# An antibody Fv against a MIP18 family-like domain

A lone cysteine, set in an exposed Val-Pro-Gly-Cys-Pro stretch, marks the centre of this site on the target, a MIP18 family-like domain-containing protein. All structures and binding outcomes here come from computation, not measurement.

Target: MDKEALKEKIIAALRNVYDPEIPVNVYDLGFIYNIDISDEGKVHILMTLTVPGCPIYHIITRNVAETIKQIEGVKDVEVELTFEPRWSIDKITEEGKKKLRELGYNI

Starting Fv: VH: QVQLVQSGAEVKKPGASVKVSCKAFGYTFTAYVIHWVRQAPGQGLEWVGWIIPGNGDTKYAQKFQGRVTMTRDTSISTAYMELSRLRSDDTAVYYCARLVRNLYGALEDVWGQGTMVTVSS VL: DIQMTQSPSSVSASVGDRVTIACRASQDIRGFLNWYQQRPGKAPQLLIYAADRLHSGVPSRFSGSGSGTDFTLTINSLQPEDFATYYCQQTESENPTFGGGTKLEIK

This is the structural model for those sequences.
């Protein structure tokens, strides 16, 4: 399997997964720290959120897993939540910043 | 100014249902999760459930599963909690709350004023 | 559901005292713990999130510590306005349960 092609498909899918409280996709918010793909098609996502202590994070991680699981070649998905390193506003992509500015954020 | 305004006090008989409303002001209603928390007189806080107003998804505490329904009307920025088959131990103040992450890594809360629901014969 | 046990259920203390309130989780919740203050007749208000981060505007005499299953709220140099009930809440699970509360009485 071409892991780089699969990784590009995973990133494209992640751009369709939205934070329910910050209306931008999880990839452009800089929440995805790492994408690892095994030879067997097992995908491990290391991701974060803006701050720990929000009880809805399970919804976000479940949506990430479900979206990636639908991609051809993906056999299993594990989503790991971390706050090390802590997320910061500098991790937002330029496209994410553009979307946030359109919504009235000063960024 | 961000604000949650709840419906007024209710008095109900055992076996009835109650529907409490929570109207949101000052922010995009569909963007943020609404939690429902109750507090019996002289007792502690008890989480009832949450709703995602944007798509209507809900999660309920196991204790209330089968008796509680949370809905919303996005056209009037209002969330609802309905509790059925009321018992006297459902007597409580019911709060709606918004607990939200901001882009600067802080957590913020906004609470409604509370709705007293009294269940008595 | 994750059970949260607070102790003591009430405490009576004088202005200027140091007060410590404990919260124990029935399973590992990492650092996903909030503290709320509730003054008589008022809705609860967030005091501390993520175990040890003070909410905006909270005086520095308040502090939180702990991880895993054992957590502590400390009030240094107790003030008259600190008369309230304090609740812990875990946010590790989708069912973010509260502790039973600790009533702080000022004498």
């Amino acid at each position: 399997m071409d892991k780089e092609a699969l990784k590009e498909k995973i990133i494209a899918a992640l751009r369709n997964v939205y934070d329910p409280e910050i209306p931008v996709n999880v990839y452009d918010l800089g929440f995805i720290y790492n994408i690892d793909i095994s030879d067997e098609g097992k995908v491990h996502i290391l991701m974060t959120l803006t701050v720990p202590g929000c009880p809805i994070y399970h919804i976000i991680t479940r949506n990430v897993a479900e979206t990636i699981k639908q991609i051809e070649g993906v056999k299993d998905v594990e989503v790991e939540l971390t706050f090390e390193p802590r997320w910061s506003i500098d991790k937002i992509t330029e496209e994410g910043k553009k979307k946030l500015r359109e919504l009235g954020y000063n960024i | 100014q961000v604000q949650l305004v709840q419906s007024g006090a209710e008095v109900k008989k055992p076996g009835a249902s109650v529907k409490v409303s929570c109207k949101a002001f000052g922010y995009t209603f569909t963007a943020y999760v609404i939690h429902w928390v109750r507090q019996a007189p002289g007792q502690g806080l008890e989480w009832v459930g949450w709703i995602i107003p944007g798509n209507g998804d809900t999660k309920y505490a196991q204790k209330f599963q089968g008796r509680v329904t949370m809905t919303r009307d996005t056209s009037i920025s209002t969330a609802y909690m309905e509790l059925s088959r009321l018992r006297s131990d459902d007597t409580a103040v019911y709060y709606c709350a918004r607990l939200v992450r901001n882009l600067y890594g802080a957590l913020e809360d906004v609470w409604g004023q509370g709705t007293m629901v009294t269940v008595s014969s | 559901d994750i059970q949260m046990t607070q102790s003591p259920s009430s405490v009576s203390a004088s202005v200027g005292d140091r007060v410590t309130i404990a919260c124990r989780a029935s399973q590992d919740i990492r650092g996903f713990l909030n503290w709320y203050q509730q003054r008589p007749g008022k809705a609860p208000q967030l005091l501390i999130y993520a175990a040890d981060r003070l909410h905006s505007g909270v005086p520095s005499r308040f502090s939180g510590s702990g991880s895993g299953t054992d957590f502590t709220l400390t009030i240094n140099s107790l003030q008259p306005e600190d008369f309230a009930t304090y609740y812990c809440q875990q946010t590790e699970s989708e069912n973010p349960t509260f502790g039973g509360g600790t009533k702080l009485e000022i004498k």

Around Cys54 lie an acidic loop (Asp19, Glu21), a helix running from Pro55 through Arg62, and a hydrophobic patch near Tyr105. Binder residues are labelled HC (heavy chain) or LC (light chain), and unlabelled residues belong to the target. Numbering is sequential along each chain. Every mutant is compared with the parent, the best design so far.

## CDR-H3 and the central loops

HC R101L has a strongly negative predicted effect. HC Arg101 forms salt bridges with Asp19 and Glu21 while resting against Val51 and Cys54. Leucine cannot pair with either acid, which probably explains why the mutant has no reliable pose.

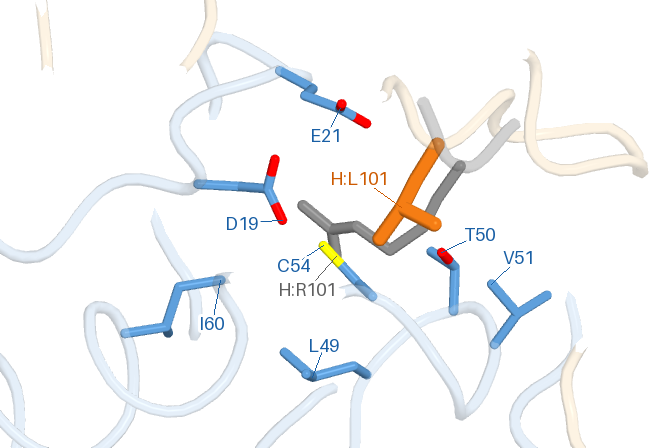
HC R101L near Asp19, Glu21 and Cys54, with the old side chain gray, the new one orange and target residues blue. The close-ups each come from a single predicted structure, whose polar contacts are dashed; the discussion ignores those that don't recur across predictions.

For LC Y49L, the predicted effect is negative. The framework tyrosine lies against Val51, and with leucine the Fv cannot be placed confidently. The broad ring may cover this surface better.

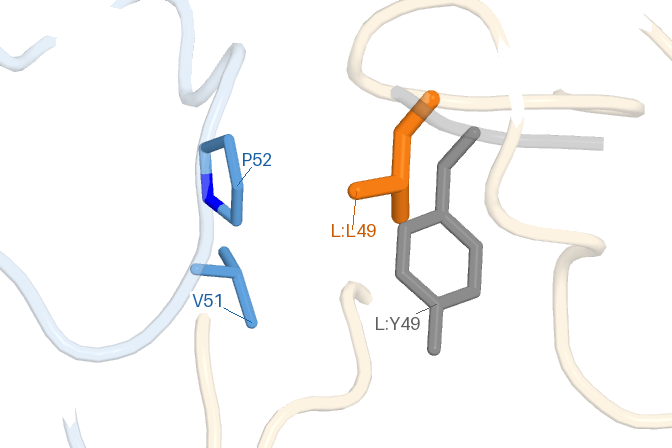
LC Y49L beside Val51 and Pro52.

HC L99D + HC Y104H + LC S93W also comes out negative in prediction. In the parent, HC Leu99 sits against Pro55, while the other two positions only graze the target. Putting a carboxylate against proline could be costly, but the mutant's pose is uncertain and no swap is isolated.

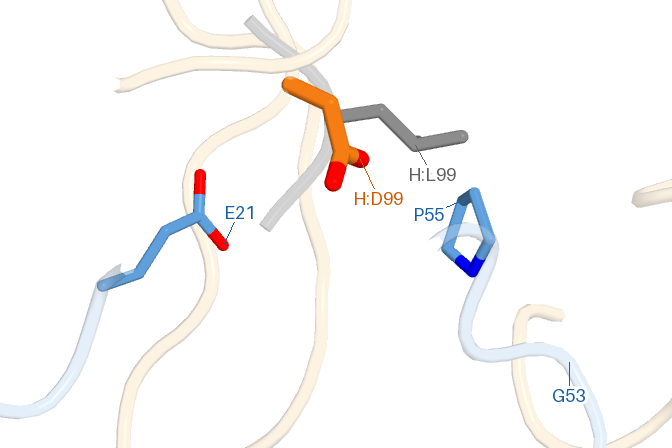
HC L99D with Glu21, Gly53 and Pro55.

HC E108L gives a positive predicted effect and becomes the parent. Neither side chain holds a steady target contact, but the pose shifts. HC Val33, HC Trp50 and HC Ile52 gather on Pro55, while HC Leu103 leaves Ile22 and LC Phe32 leaves Tyr57 and Phe83. The benefit seems indirect, perhaps through the way CDR-H3 is seated.

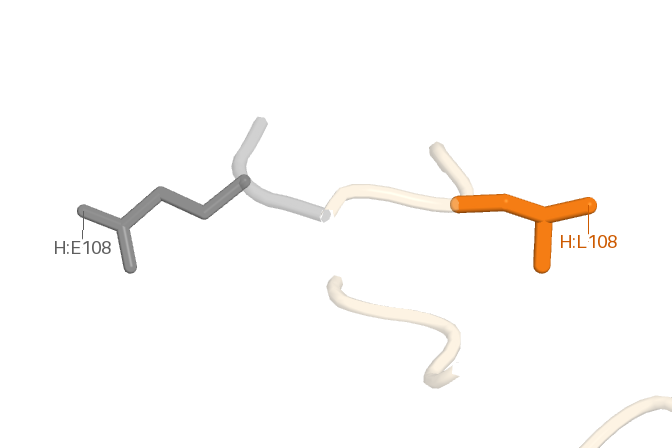
HC E108L, with the earlier binder overlaid on the mutant's pose and no target residue near enough to draw.

The predicted effect of HC R101Y + HC A106G is strongly negative. HC Ala106 only brushes Val51 through Gly53, whereas HC Arg101 supplies the salt bridges and a backbone hydrogen bond to Glu21. No dependable pose emerges. Lost charge is a likely cause, as with leucine, though glycine may also loosen the loop.

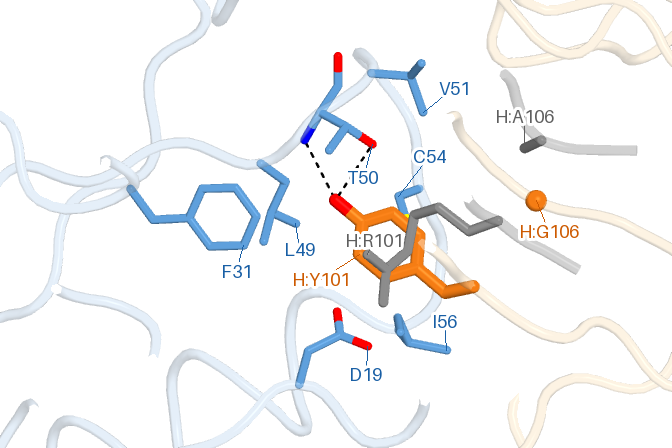
HC R101Y + HC A106G near Asp19, Val51 and Cys54.

HC A106F + LC S93N is likewise predicted to be strongly negative. Phenylalanine turns a light touch into packing against Val51, Gly53 and Cys54, while LC Asn93 skims Gly53 as serine does. However, HC Arg101 loses Val51, HC Leu99 loses Cys54, and HC Asn102 loses its backbone hydrogen bond to Thr50. The ring may crowd out its neighbours.

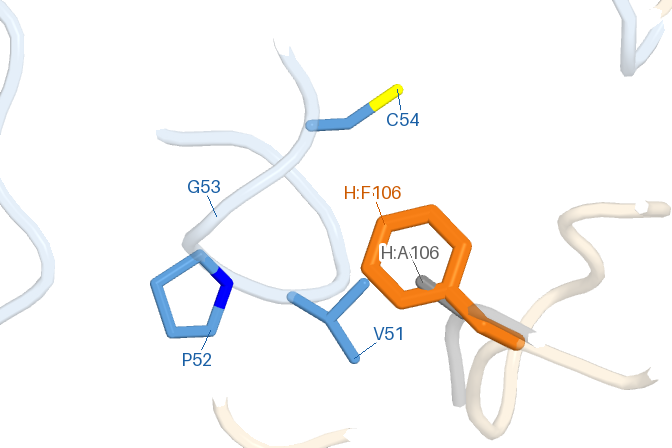
HC A106F with Val51, Pro52, Gly53 and Cys54.

With HC N102T + HC L103I + LC T91V, the predicted effect is negative. HC Ile103 keeps Trp87 and Tyr105 and adds Ile89, Leu100 and Ile107. Yet the backbone hydrogen bonds from HC Asn102 to Thr50 and from LC Thr91 to Gly53 disappear. All three new residues are beta-branched and might restrict the loop shapes that allow those bonds.

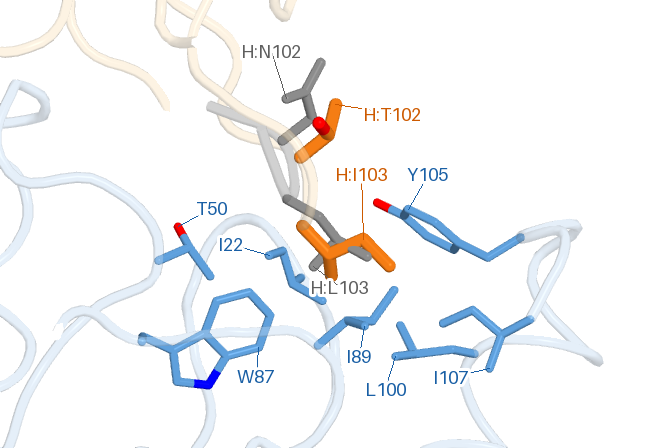
HC N102T + HC L103I among Thr50, Trp87, Leu100 and Tyr105.

## The rim and the light chain

HC G54Q + LC R30S has a positive predicted effect, and both swaps carry forward. Glutamine reaches Ile59, where glycine offers no steady contact. Serine removes a positive charge close to Arg86, which now forms a salt bridge with LC Glu92. Added packing and relieved repulsion are both plausible contributors.

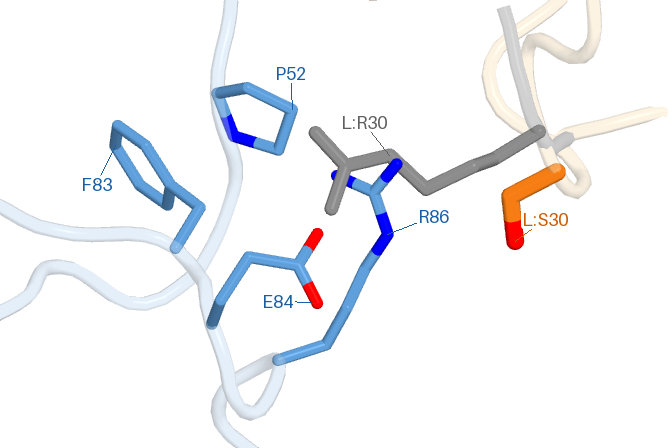
LC R30S near Pro52, Phe83, Glu84 and Arg86.

LC S93E is neutral in prediction, so the parent stays. Glutamate, like serine, merely skims Gly53. Neighbouring LC Glu94 loses its hydrogen bond and packing with Tyr57, suggesting that these contribute little.

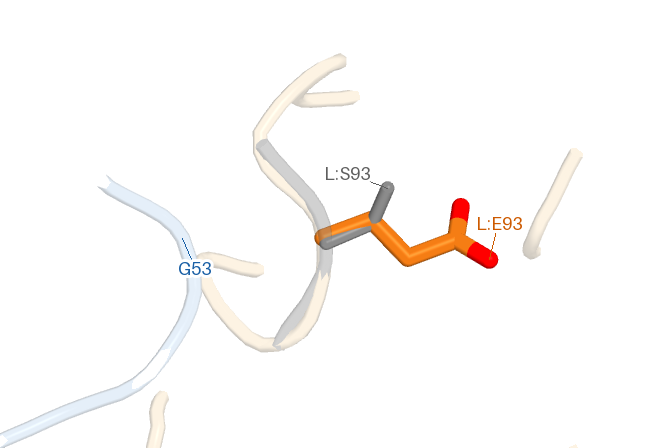
LC S93E beside Gly53.

## The acidic loop and the adjoining helix

For HC R101I + HC G105M + LC T91Q, the predicted effect is strongly negative. Isoleucine preserves the backbone hydrogen bond to Glu21 and the packing against Val51 and Cys54, but the salt bridges vanish. The other two positions remain marginal contacts. Although the swaps are not separated, this again suggests that hydrophobic contact cannot replace the charge.

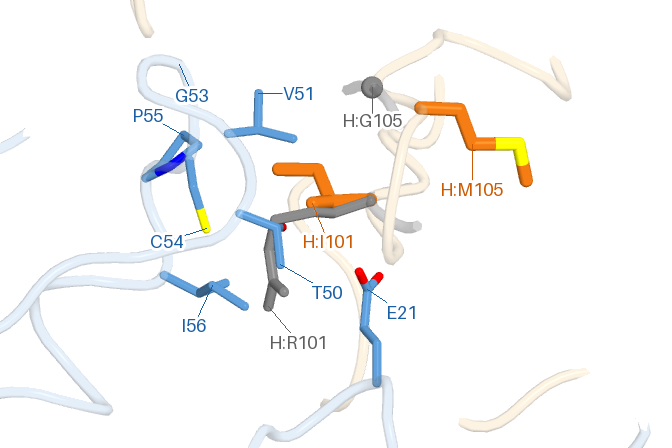
HC R101I + HC G105M with Glu21, Val51 and Cys54.

HC V33Y produces a large negative predicted effect. Tyrosine retains valine's contacts with Pro55 and Ile56 and adds hydrogen bonds to their backbone. Meanwhile, HC Ile52 comes off Pro55 and HC Asn55 off Ile59. The bulky ring may displace CDR-H2, but the contacts do not fully explain so large a penalty.

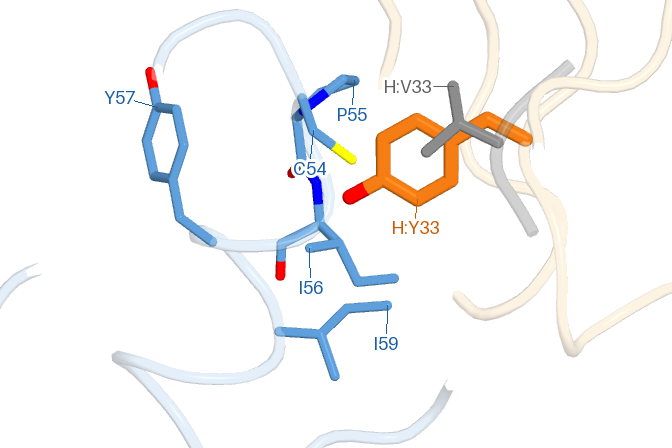
HC V33Y alongside Pro55, Ile56 and Ile59.

The prediction for HC A31I + HC Y32N + HC L107F is positive, making this mutant the parent. HC Ile31 rests against Glu21, which alanine only grazes, and HC Asn32 replaces tyrosine's packing with a hydrogen bond to that same acid. HC 107 has no steady target contact before or after. A nonpolar neighbour and a polar donor could suit glutamate's stem and tip, though no single swap can be credited.

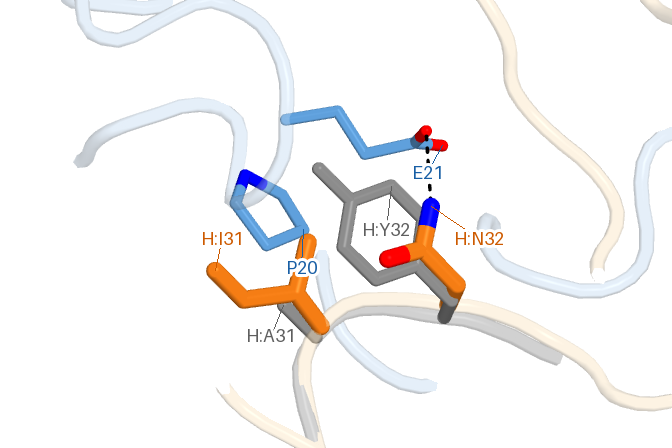
HC A31I + HC Y32N beside Pro20 and Glu21.

## The hydrophobic patch and Ile59

HC Y104N leaves the prediction essentially unchanged and is not kept. Tyrosine's contact with Ile89 gives way to a faint touch on Val51, so this ring appears dispensable.

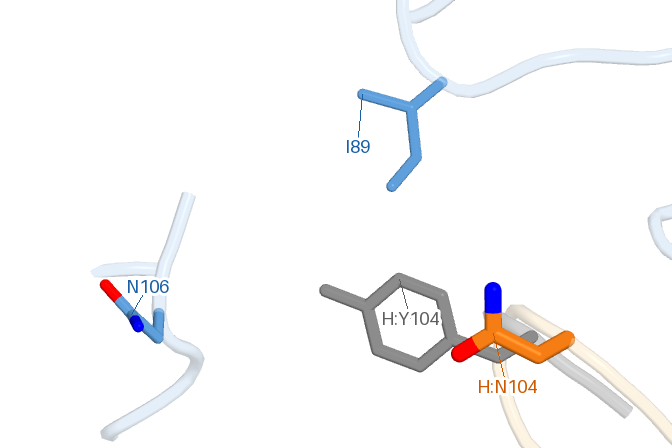
HC Y104N with Ile89 and Asn106.

HC I52W + HC L103V has a negative predicted effect. The shorter valine keeps Ile22, Leu100 and Tyr105 but no longer reaches Trp87 or Ile92. Tryptophan trades Pro55 for Ile56, while HC Gln54 and HC Asn55 lose Ile59. An underfilled patch, a crowded CDR-H2 or both could be responsible.

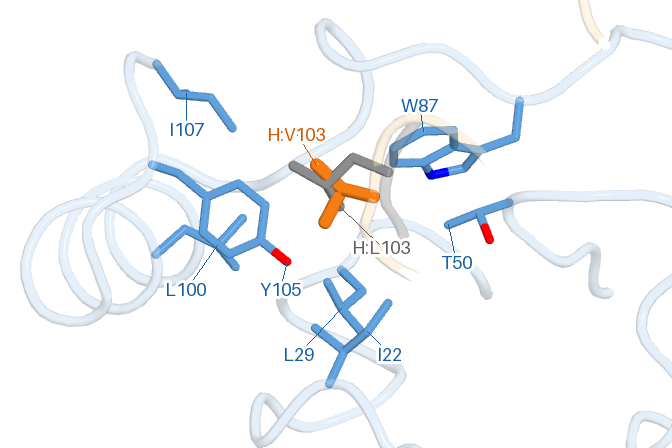
HC L103V among Ile22, Trp87, Leu100 and Tyr105.

## Charged residues around the site

HC Q54N + LC E92Q is predicted to be neutral, and the parent stands. Asparagine scarcely reaches Ile59, and LC Gln92 gives up the salt bridge to Arg86. A new bridge between HC Asp57 and Arg62 may compensate, or the lost contacts may matter little.

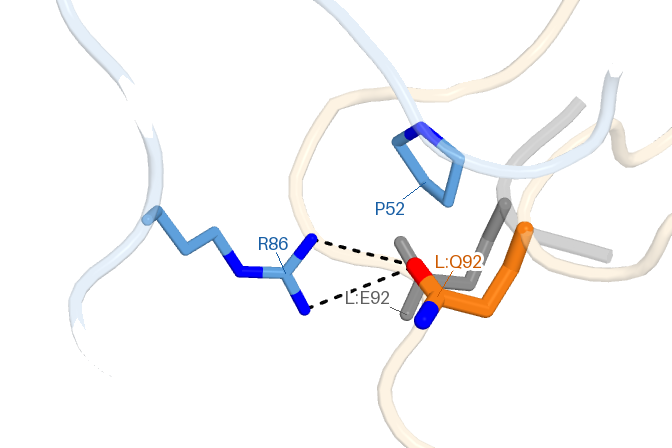
LC E92Q near Pro52 and Arg86.

With HC R101P, the predicted effect is strongly negative. Proline touches Glu21 and Cys54 but loses the salt bridges, the Val51 contact and the backbone hydrogen bond. It has neither a charge nor a backbone NH, which likely makes it a poor partner for the acidic loop.

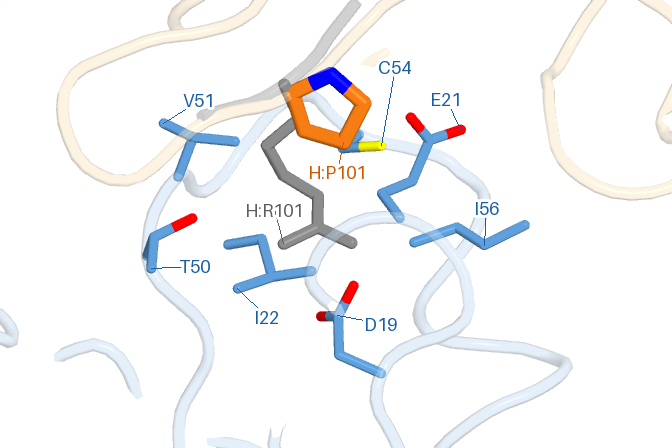
HC R101P with Asp19, Glu21, Val51 and Cys54.

## The whole interface

The best design carries HC A31I + HC Y32N + HC G54Q + HC L107F + HC E108L + LC R30S. Relative to the start, the predicted effect is strongly positive, and the interface is modelled with confidence.

Final Fv: VH: QVQLVQSGAEVKKPGASVKVSCKAFGYTFTINVIHWVRQAPGQGLEWVGWIIPQNGDTKYAQKFQGRVTMTRDTSISTAYMELSRLRSDDTAVYYCARLVRNLYGAFLDVWGQGTMVTVSS VL: DIQMTQSPSSVSASVGDRVTIACRASQDISGFLNWYQQRPGKAPQLLIYAADRLHSGVPSRFSGSGSGTDFTLTINSLQPEDFATYYCQQTESENPTFGGGTKLEIK

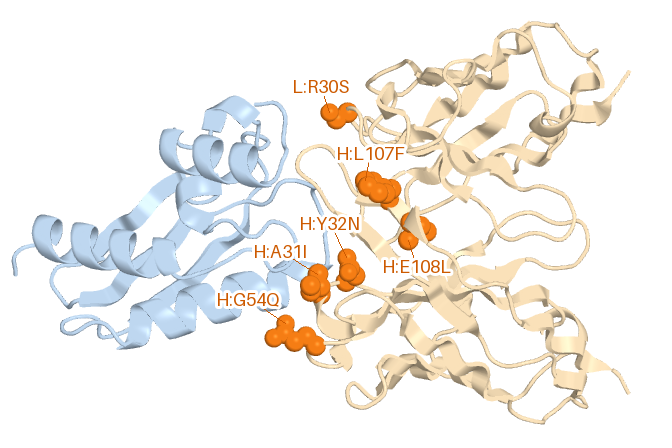
The final complex, with the target pale blue, the binder pale orange and side chains that differ from the start as orange spheres.

Above all, the predictions favor arginine at HC 101, pairing with Asp19 and Glu21 while lying across Val51 and Cys54. Every mutant that replaces it fares far worse. Beside it, they favor HC Asn102 with its backbone bond to Thr50, and a leucine at HC 103 that spans the hydrophobic patch. HC Ile31 and HC Asn32 complete the setting around Glu21.

Along the helix, the preferred surface is nonpolar, with a compact HC Val33 joining HC Trp50 and HC Ile52 over Pro55. The best design also has a small, uncharged LC 30 near Arg86, tyrosine at LC 49, and leucine rather than glutamate at HC 108, though the last two are not among its direct contacts. HC 54, HC 104, LC 92 and LC 93 tolerate some polar replacements.

The predictions argue against a bulky ring at HC 33 and, less certainly, against one at HC 106, an acid at HC 99 or a positive charge beside Arg86. They favor added packing where it leaves the central salt bridges and backbone hydrogen bonds in place.